The target is a Myb-like domain-containing protein from Mesangiospermae: MCTFQQSPKKTSEGSNGRTSMREFSEDEETLIAMMFKLVGKRWHLIAGRIPGRTAEEIEMYWTSKYSS

The starting antibody Fv, with its heavy chain (HC) and light chain (LC) each numbered sequentially: VH: QVQLVQSGAEVKKPGASVKVSCKASGYTNTLYAIHWVRQAPGQGLEWMGYIRPSDGNTNYHQNFKDRVTMTRDTSISTAYMELSRLRSDDTAVYYCARTFNYGDFWSGFDPWGQGTTVTVSS VL: DIVMSQSPSSLSASVGDRVTITCKSSQSLLNSELERNALAWYQQKPGKSPKLLIQWADSRESGVPDRFSGSGSGTDFTLTISSLQPEDFATYYCQQFYSGWTFGQGTKLEIK

This is the structural model for those sequences.
């Protein structure tokens, strides 16, 4: 489960064993969208292409943006 | 939608240089590279190299590395390809094309510019 | 460079025909991490720039008719047009982007 403040901005910090989400840059968001078309919900594959991001962060980003 | 618009046709003599421009429009992120591909009359597509406009990083095919220079001017969203010491077999249509690029992740080429015809004749 | 070989070099077919074009690479194009092949297909009509049809071997680009499909893995790839239309008259190129960028020599498709 992600822990972050609901505000106009989302913030995350990449740290092992603890989740807080730094804001995703436009570049990161573009890459996530392109990678999702290619590999689907295999979050570890997407995270492997984005320095400093974990599979959990990518899944939480996706869920918050595209799933109700 | 992104469009790539190239400079007009060129006629050159052997030994000269040509510089082709490729202006990108309708695009705001930095996750791309501009490739240059040429096509001699009646022939296939030949990859020449790319430039990444965000940092100016280039990569040239070894067949061209001694004669090609790729540059960009980020203030006008324009990439350039200059080919020097032209020969008659450099006569071709020169295309720019964009690819998605992030780190070592790449995609296919989309879109392509309309092409620039360069004719080298003695 | 990875060499890309297309077959046939040209073919002639009728509207409604099923057409296949093959592309072979000198090395595997499989990205083992992504489990996808770094292979694209382009269509080029006379006097026009190439148009991306398919990337990653089988991913059809937006706006490309569903009669176009890509298949294959490793070193062997196929572009299929399931029911040829008059506007499909063109030259088709495969391209690897696994290591560097190399195009096949092209396949000219003529409508009989």
């Amino acid at each position: 489960m992600c822990t972050f403040q609901q505000s106009p901005k989302k913030t995350s910090e990449g740290s092992n064993g603890r989740t807080s989400m730094r804001e995703f840059s436009e570049d990161e968001e573009t890459l996530i969208a392109m990678m999702f078309k290619l590999v689907g919900k295999r979050w570890h594959l997407i995270a492997g292409r984005i320095p400093g991001r974990t599979a959990e962060e990518i899944e939480m980003y996706w869920t918050s943006k595209y799933s109700s | 939608q992104v469009q790539l618009v190239q400079s007009g046709a060129e006629v050159k003599k052997p030994g000269a240089s040509v510089k082709v421009s490729c202006k990108a429009s309708g695009y705001t992120n930095t996750l791309y590279a501009i490739h240059w591909v040429r096509q001699a009359p009646g022939q296939g597509l030949e990859w020449m190299g790319y430039i990444r406009p965000s940092d100016g990083n280039t990569n040239y095919h070894q067949n061209f590395k001694d004669r090609v220079t790729m540059t960009r001017d980020t203030s006008i969203s324009t990439a350039y390809m200059e080919l020097s010491r032209l020969r008659s077999d450099d006569t071709a249509v020169y295309y720019c094309a964009r690819t998605f690029n992030y780190g070592d992740f790449w995609s296919g080429f989309d879109p392509w510019g309309q092409g620039t015809t360069v004719t080298v004749s003695s | 460079d990875i060499v890309m070989s297309q077959s046939p070099s040209s073919l002639s077919a009728s509207v409604g025909d099923r057409v296949t074009i093959t592309c072979k690479s000198s090395q595997s194009l499989l990205n083992s991490e992504l489990e996808r092949n770094a292979l694209a297909w382009y269509q080029q009509k006379p006097g026009k720039s190439p148009k991306l049809l398919i990337q990653w071997a089988d991913s059809r680009e937006s706006g490309v008719p569903d009669r176009f499909s890509g298949s294959g893995s490793g070193t062997d790839f196929t572009l299929t047009i399931s029911s040829l239309q008059p506007e499909d008259f063109a030259t088709y190129y495969c391209q690897q982007f696994y290591s560097g960028w190399t195009f096949g020599q092209g396949t000219k498709l003529e409508i009989k």

Nothing here has been measured; every structure and every effect on binding is a model's prediction.

LC Asn31Gln is predicted to have essentially no effect on binding. In CDR-L1, the asparagine only grazes target Arg49, and the longer glutamine finds no lasting partner. With little apparently at stake in this contact, the starting design remains the incumbent, the best so far and the base for the next mutation.

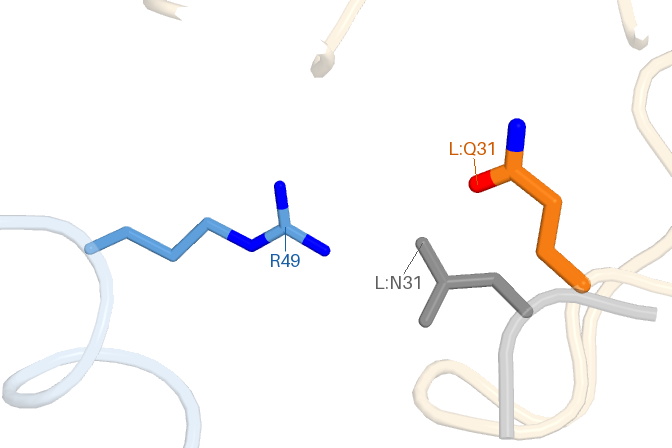
LC Asn31Gln is shown near target Arg49, with the old side chain in gray, the new one in orange and the target in blue. These views use one predicted model apiece and draw its polar contacts as dashes; the discussion ignores those that don't recur across predictions.

Our calculations indicate that LC Asn31His + LC Ala38Tyr favors complex formation. The direct contacts of these CDR-L1 residues do not explain why: histidine still only brushes target Arg49, and position 38 has no steady hold on the target before or after. Elsewhere, LC Leu34 gains target Leu38 and Val39, and HC Asn29 meets target Thr30, while HC Tyr102 loses target Pro51 and HC Phe105 loses target Leu31. The benefit may therefore be indirect, and neither mutation can be credited alone. Both enter the new incumbent.

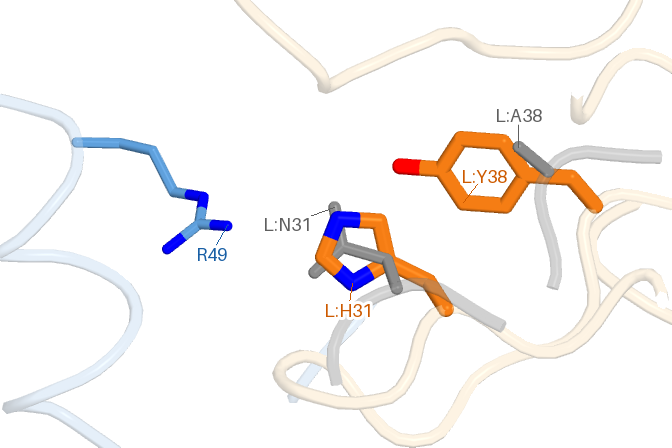
LC Asn31His + LC Ala38Tyr is shown with target Arg49.

For the binder carrying HC Phe105His + HC Ser107Ile, predicted association is disfavored relative to the incumbent. In CDR-H3, Phe105 rests against Met34, Met35 and Leu38 on a target helix, while Ser107 skims Met34. The variant cannot be placed reliably, so its contacts are unknown. Polar histidine may suit that greasy patch poorly, but the added bulk at 107 could also be responsible.

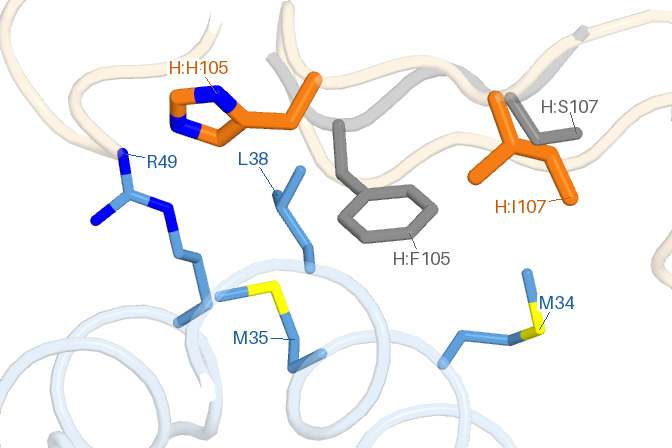
HC Phe105His + HC Ser107Ile is overlaid on the earlier design's pose, beside target Met34, Met35, Leu38 and Arg49.

HC Tyr102Ile + LC Trp56Ile is expected to weaken binding. The isoleucine in CDR-H3 keeps the tyrosine's contacts with target Leu31 and Arg49 and adds Met35. In CDR-L2, however, tryptophan spans target Met34, Lys37 and Leu38, whereas isoleucine reaches only Leu38. Losing the broad ring is a plausible cause, though this design cannot separate the mutations.

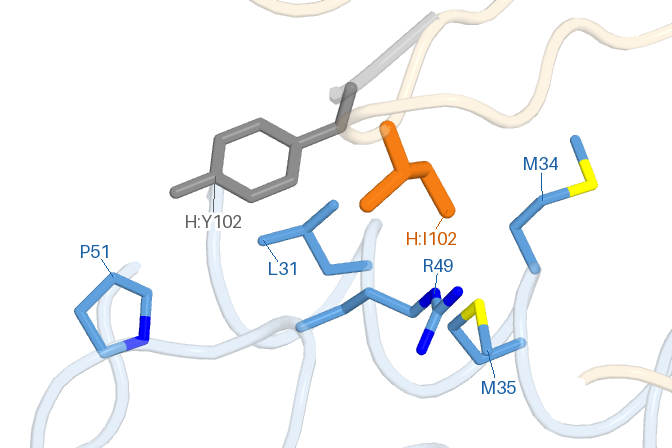
HC Tyr102Ile is shown among target Leu31, Met34, Met35, Arg49 and Pro51.

The calculations find HC Thr30Ser neutral toward complex formation. This CDR-H1 threonine hydrogen-bonds to target Asp27 through both its backbone and its side chain. Serine retains the hydroxyl and its bond, but the backbone bond goes, as does the contact between HC Asn29 and target Thr30. These losses seem to cost little, and the incumbent stays.

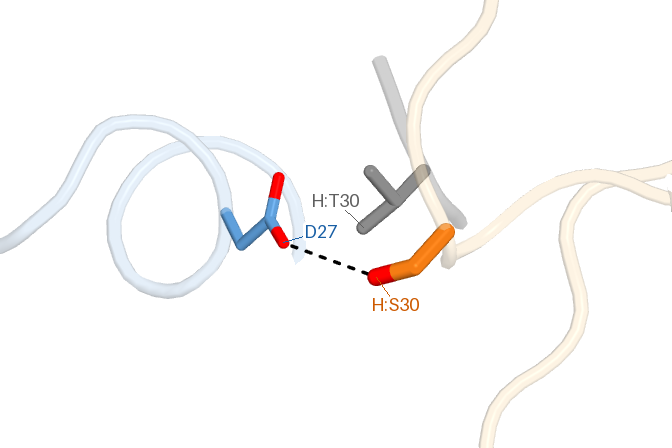
HC Thr30Ser is shown beside target Asp27.

With LC Trp56Met, modelled association is less favorable than for the incumbent. Like isoleucine, methionine holds target Leu38 but gives up Met34 and Lys37. Nearby packing also thins, with HC Phe105 losing target Met34 and LC Leu34 losing target Leu38. This single mutation suggests that hydrophobicity is not enough at LC 56, where a wide aromatic face can cover more of the helix.

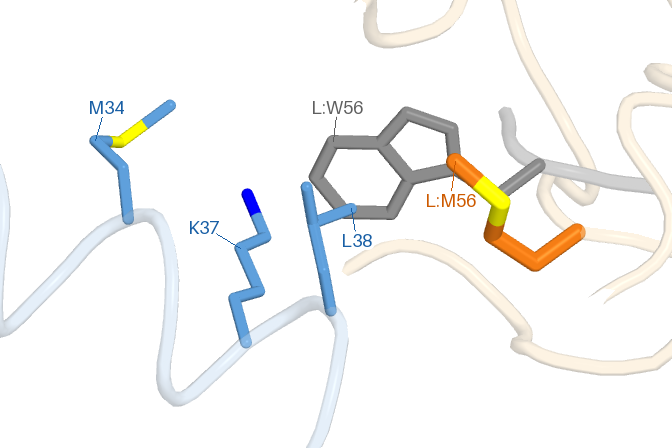
LC Trp56Met is shown with target Met34, Lys37 and Leu38.

HC Asp104Asn + LC Glu35Asp weakens predicted binding. In the incumbent, HC Asp104 in CDR-H3 forms a salt bridge with target Arg49, and LC Glu35 in CDR-L1 forms another with target Arg42. One mutation removes a charge and the other shortens a charged side chain, so either bridge could suffer. The model yields no trustworthy arrangement of the complex, leaving the cause open.

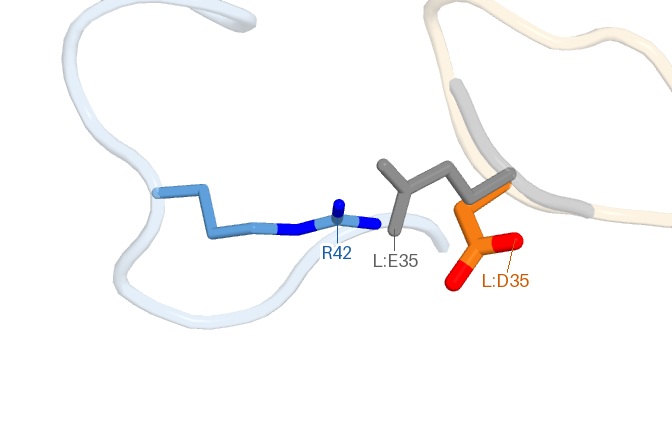
LC Glu35Asp is overlaid on the earlier design's pose, next to target Arg42.

By our calculations, HC Thr30Lys neither favors nor disfavors complex formation. Lysine might look like a natural partner for target Asp27, yet it makes only glancing contact, and the threonine's hydrogen bonds disappear. Nearby opposite charges do not guarantee a salt bridge, and those hydrogen bonds appear dispensable. The mutation is not kept.

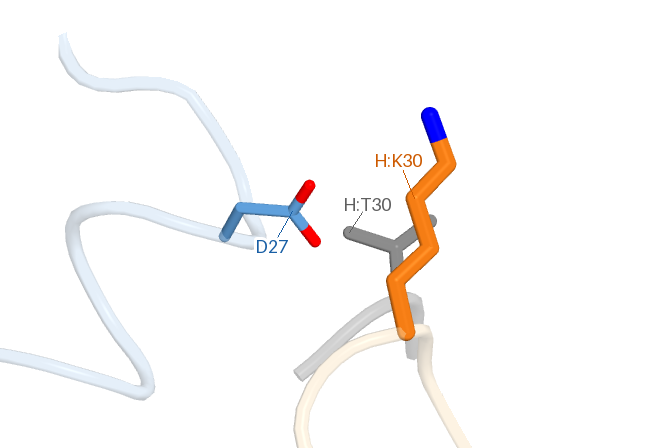
HC Thr30Lys is shown near target Asp27.

For the design with LC Glu33Tyr + LC Glu61Gln, computed association falls below the incumbent's. Glu33 in CDR-L1 lies against target Leu45 and forms a salt bridge with Arg49; tyrosine touches both but cannot pair charges. In CDR-L2, Gln61 loses the glutamate's faint contact with target Lys37, and elsewhere LC Leu34 parts from target Val39. The missing salt bridge is the likeliest cause, although it is not tested alone.

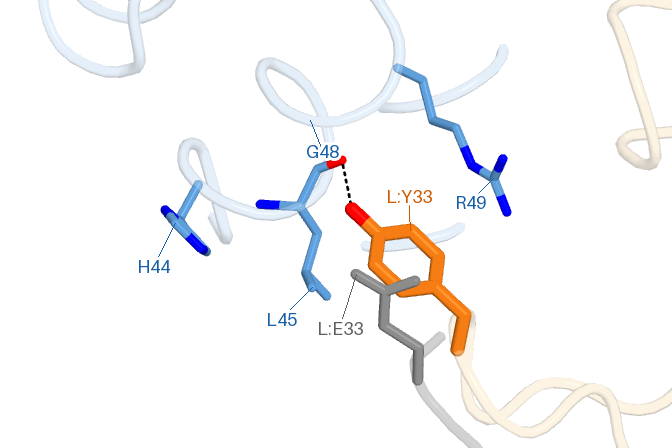
LC Glu33Tyr is shown with target His44, Leu45, Gly48 and Arg49.

HC Thr30Tyr leaves predicted binding about the same. The tyrosine leans against target Asp27 in place of the threonine's hydrogen bonds, and HC Asn29 loses target Thr30. This position apparently accommodates small, charged and aromatic side chains, though none of these variants displaces the incumbent.

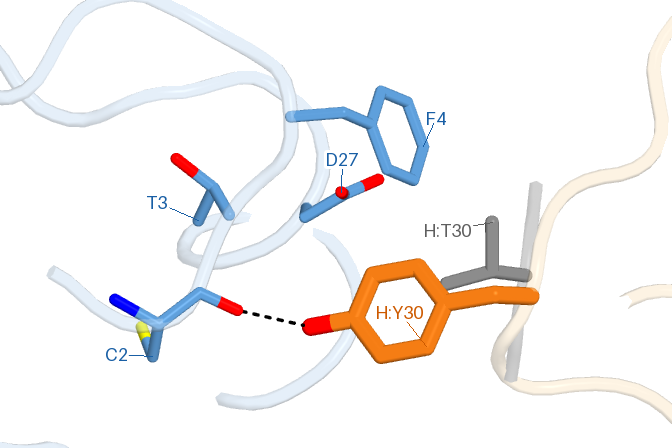
HC Thr30Tyr is shown with target Cys2, Thr3, Phe4 and Asp27, the old binder overlaid on the new pose.

Our calculations indicate that HC Asp104Phe disfavors complex formation. The salt bridge to target Arg49 gives way to a marginal touch, while neighboring HC Phe105 gains target Arg49 and loses Met34. An aromatic ring can stack on arginine, but here it seems a poor substitute for a negative charge.

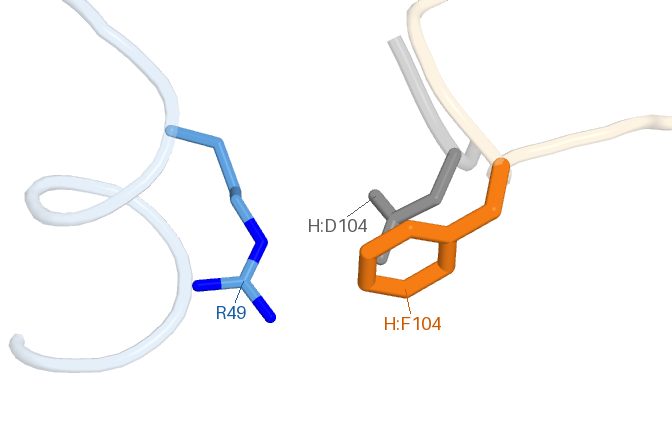
HC Asp104Phe is shown beside target Arg49.

For the binder carrying HC Thr30Val, predicted association is favored over the incumbent. Valine is shaped like threonine, with a methyl replacing the hydroxyl. It gives up the hydrogen bonds to target Asp27 and settles against Thr3 and Phe4 in the target's N-terminal loop. HC Leu31 and HC Tyr102 also gain target Phe4, although HC Asn29 loses target Thr30 and LC Leu34 loses target Leu38. A compact nonpolar side chain may encourage this hydrophobic cluster in a way that serine, lysine and tyrosine do not. This design becomes the incumbent.

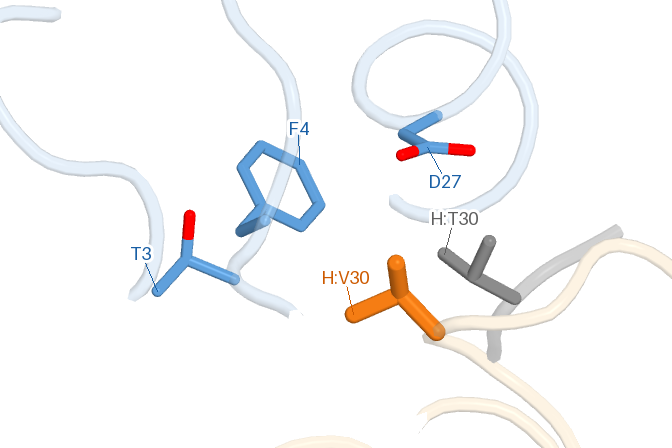
HC Thr30Val is shown with target Thr3, Phe4 and Asp27, the old binder overlaid on the new pose.

HC Phe105Tyr is predicted to weaken binding. Tyrosine keeps target Met35 but leaves Met34 and Leu38, instead lying against Arg49 and hydrogen-bonding to it. LC Glu33 and LC Leu34 both lose target Leu45, while LC Arg36 gains a bond to the backbone of target Lys37 and LC Trp56 picks up target Met34. The hydroxyl may draw the ring off its hydrophobic patch, at a price the new contacts do not repay.

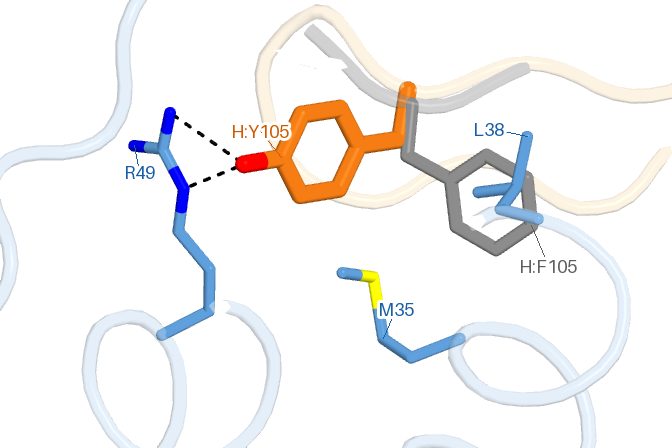
HC Phe105Tyr is shown with target Met35, Leu38 and Arg49, the old binder overlaid on the new pose.

In the calculations, HC Asp104Thr makes complex formation less favorable. Threonine loses the salt bridge to target Arg49 and finds no stable contact in its place. HC Val30 and HC Tyr102 also let go of target Phe4, and LC Leu34 trades target Leu45 for Leu38. Since a small polar residue and a large aromatic one both fall short here, the charge is probably what matters.

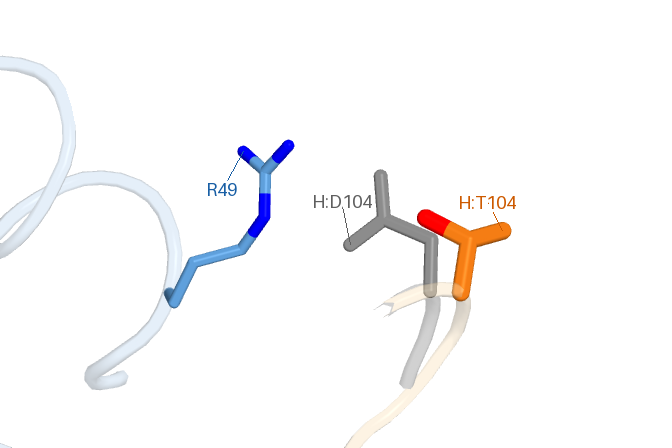
HC Asp104Thr is shown near target Arg49.

With HC Phe105Ile, modelled association is strongly favored over the incumbent. Isoleucine keeps target Met35 and Leu38 and releases Met34, which LC Trp56 picks up; HC Val30 loses target Phe4. A branched aliphatic side chain may fit this helical surface better than the rings of phenylalanine, tyrosine or histidine, though the contacts alone do not explain so large a gain. The mutation is carried forward.

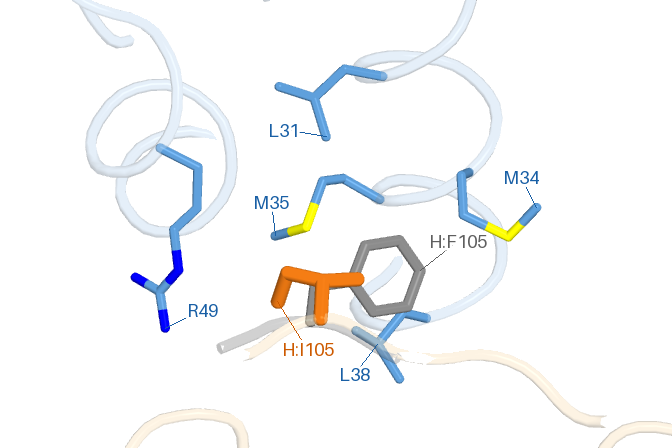
HC Phe105Ile is shown among target Leu31, Met34, Met35, Leu38 and Arg49.

HC Leu31Thr + HC Ser54Gly is expected to weaken binding. In CDR-H1, HC Leu31 nestles among target Phe4, Asp27, Thr30 and Leu31, while HC Ser54 in CDR-H2 touches target Cys2. Neither smaller replacement maintains contact, and HC Tyr102 loses target Phe4 as LC Leu34 loses target Leu45. Lost packing probably explains the decline, but the blame cannot be divided between the mutations, and neither is kept.

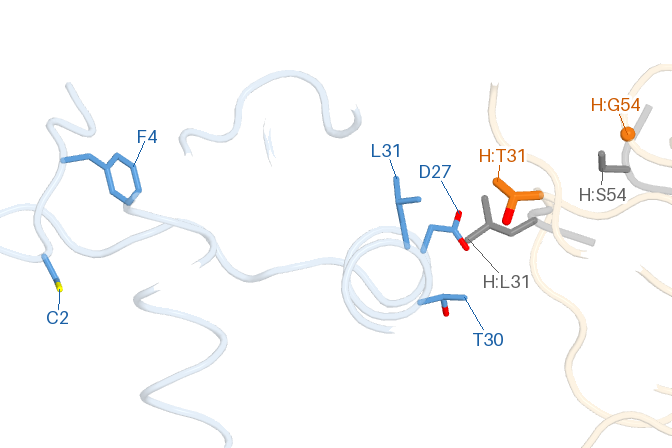
HC Leu31Thr + HC Ser54Gly is shown with target Cys2, Phe4, Asp27, Thr30 and Leu31.

The best design overall carries HC Thr30Val + HC Phe105Ile + LC Asn31His + LC Ala38Tyr. It is predicted to bind far better than the start, with moderate confidence in the modelled interface.

Its sequence is: VH: QVQLVQSGAEVKKPGASVKVSCKASGYTNVLYAIHWVRQAPGQGLEWMGYIRPSDGNTNYHQNFKDRVTMTRDTSISTAYMELSRLRSDDTAVYYCARTFNYGDIWSGFDPWGQGTTVTVSS VL: DIVMSQSPSSLSASVGDRVTITCKSSQSLLHSELERNYLAWYQQKPGKSPKLLIQWADSRESGVPDRFSGSGSGTDFTLTISSLQPEDFATYYCQQFYSGWTFGQGTKLEIK

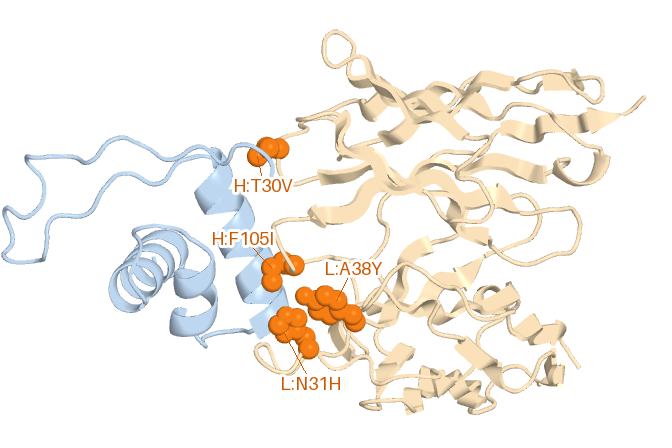
The whole final complex is shown with the target in pale blue, the binder in pale orange and the side chains that differ from the start as orange spheres.

Against this target, the predictions favor a close-fitting nonpolar center with acidic residues alongside. The target's helical patch of Leu31, Met34, Met35 and Leu38 is best served by isoleucine at HC 105 and tryptophan at LC 56, accompanied by HC Phe100, HC Tyr102 and LC Arg36. Toward the target's N-terminal loop, the preferred arrangement has compact, nonpolar valine at HC 30, with HC Leu31 and HC Ser54 retained. Target Arg49 pairs with HC Asp104 and LC Glu33, and target Arg42 with LC Glu35, the evidence being firmest for HC Asp104. LC His31 and LC Tyr38 are favored as a pair, perhaps through the packing of nearby LC Leu34. The predictions argue against neutralizing the acids that face target Arg49, shrinking LC Trp56, trimming HC 31 and HC 54 together, or placing a polar ring at HC 105.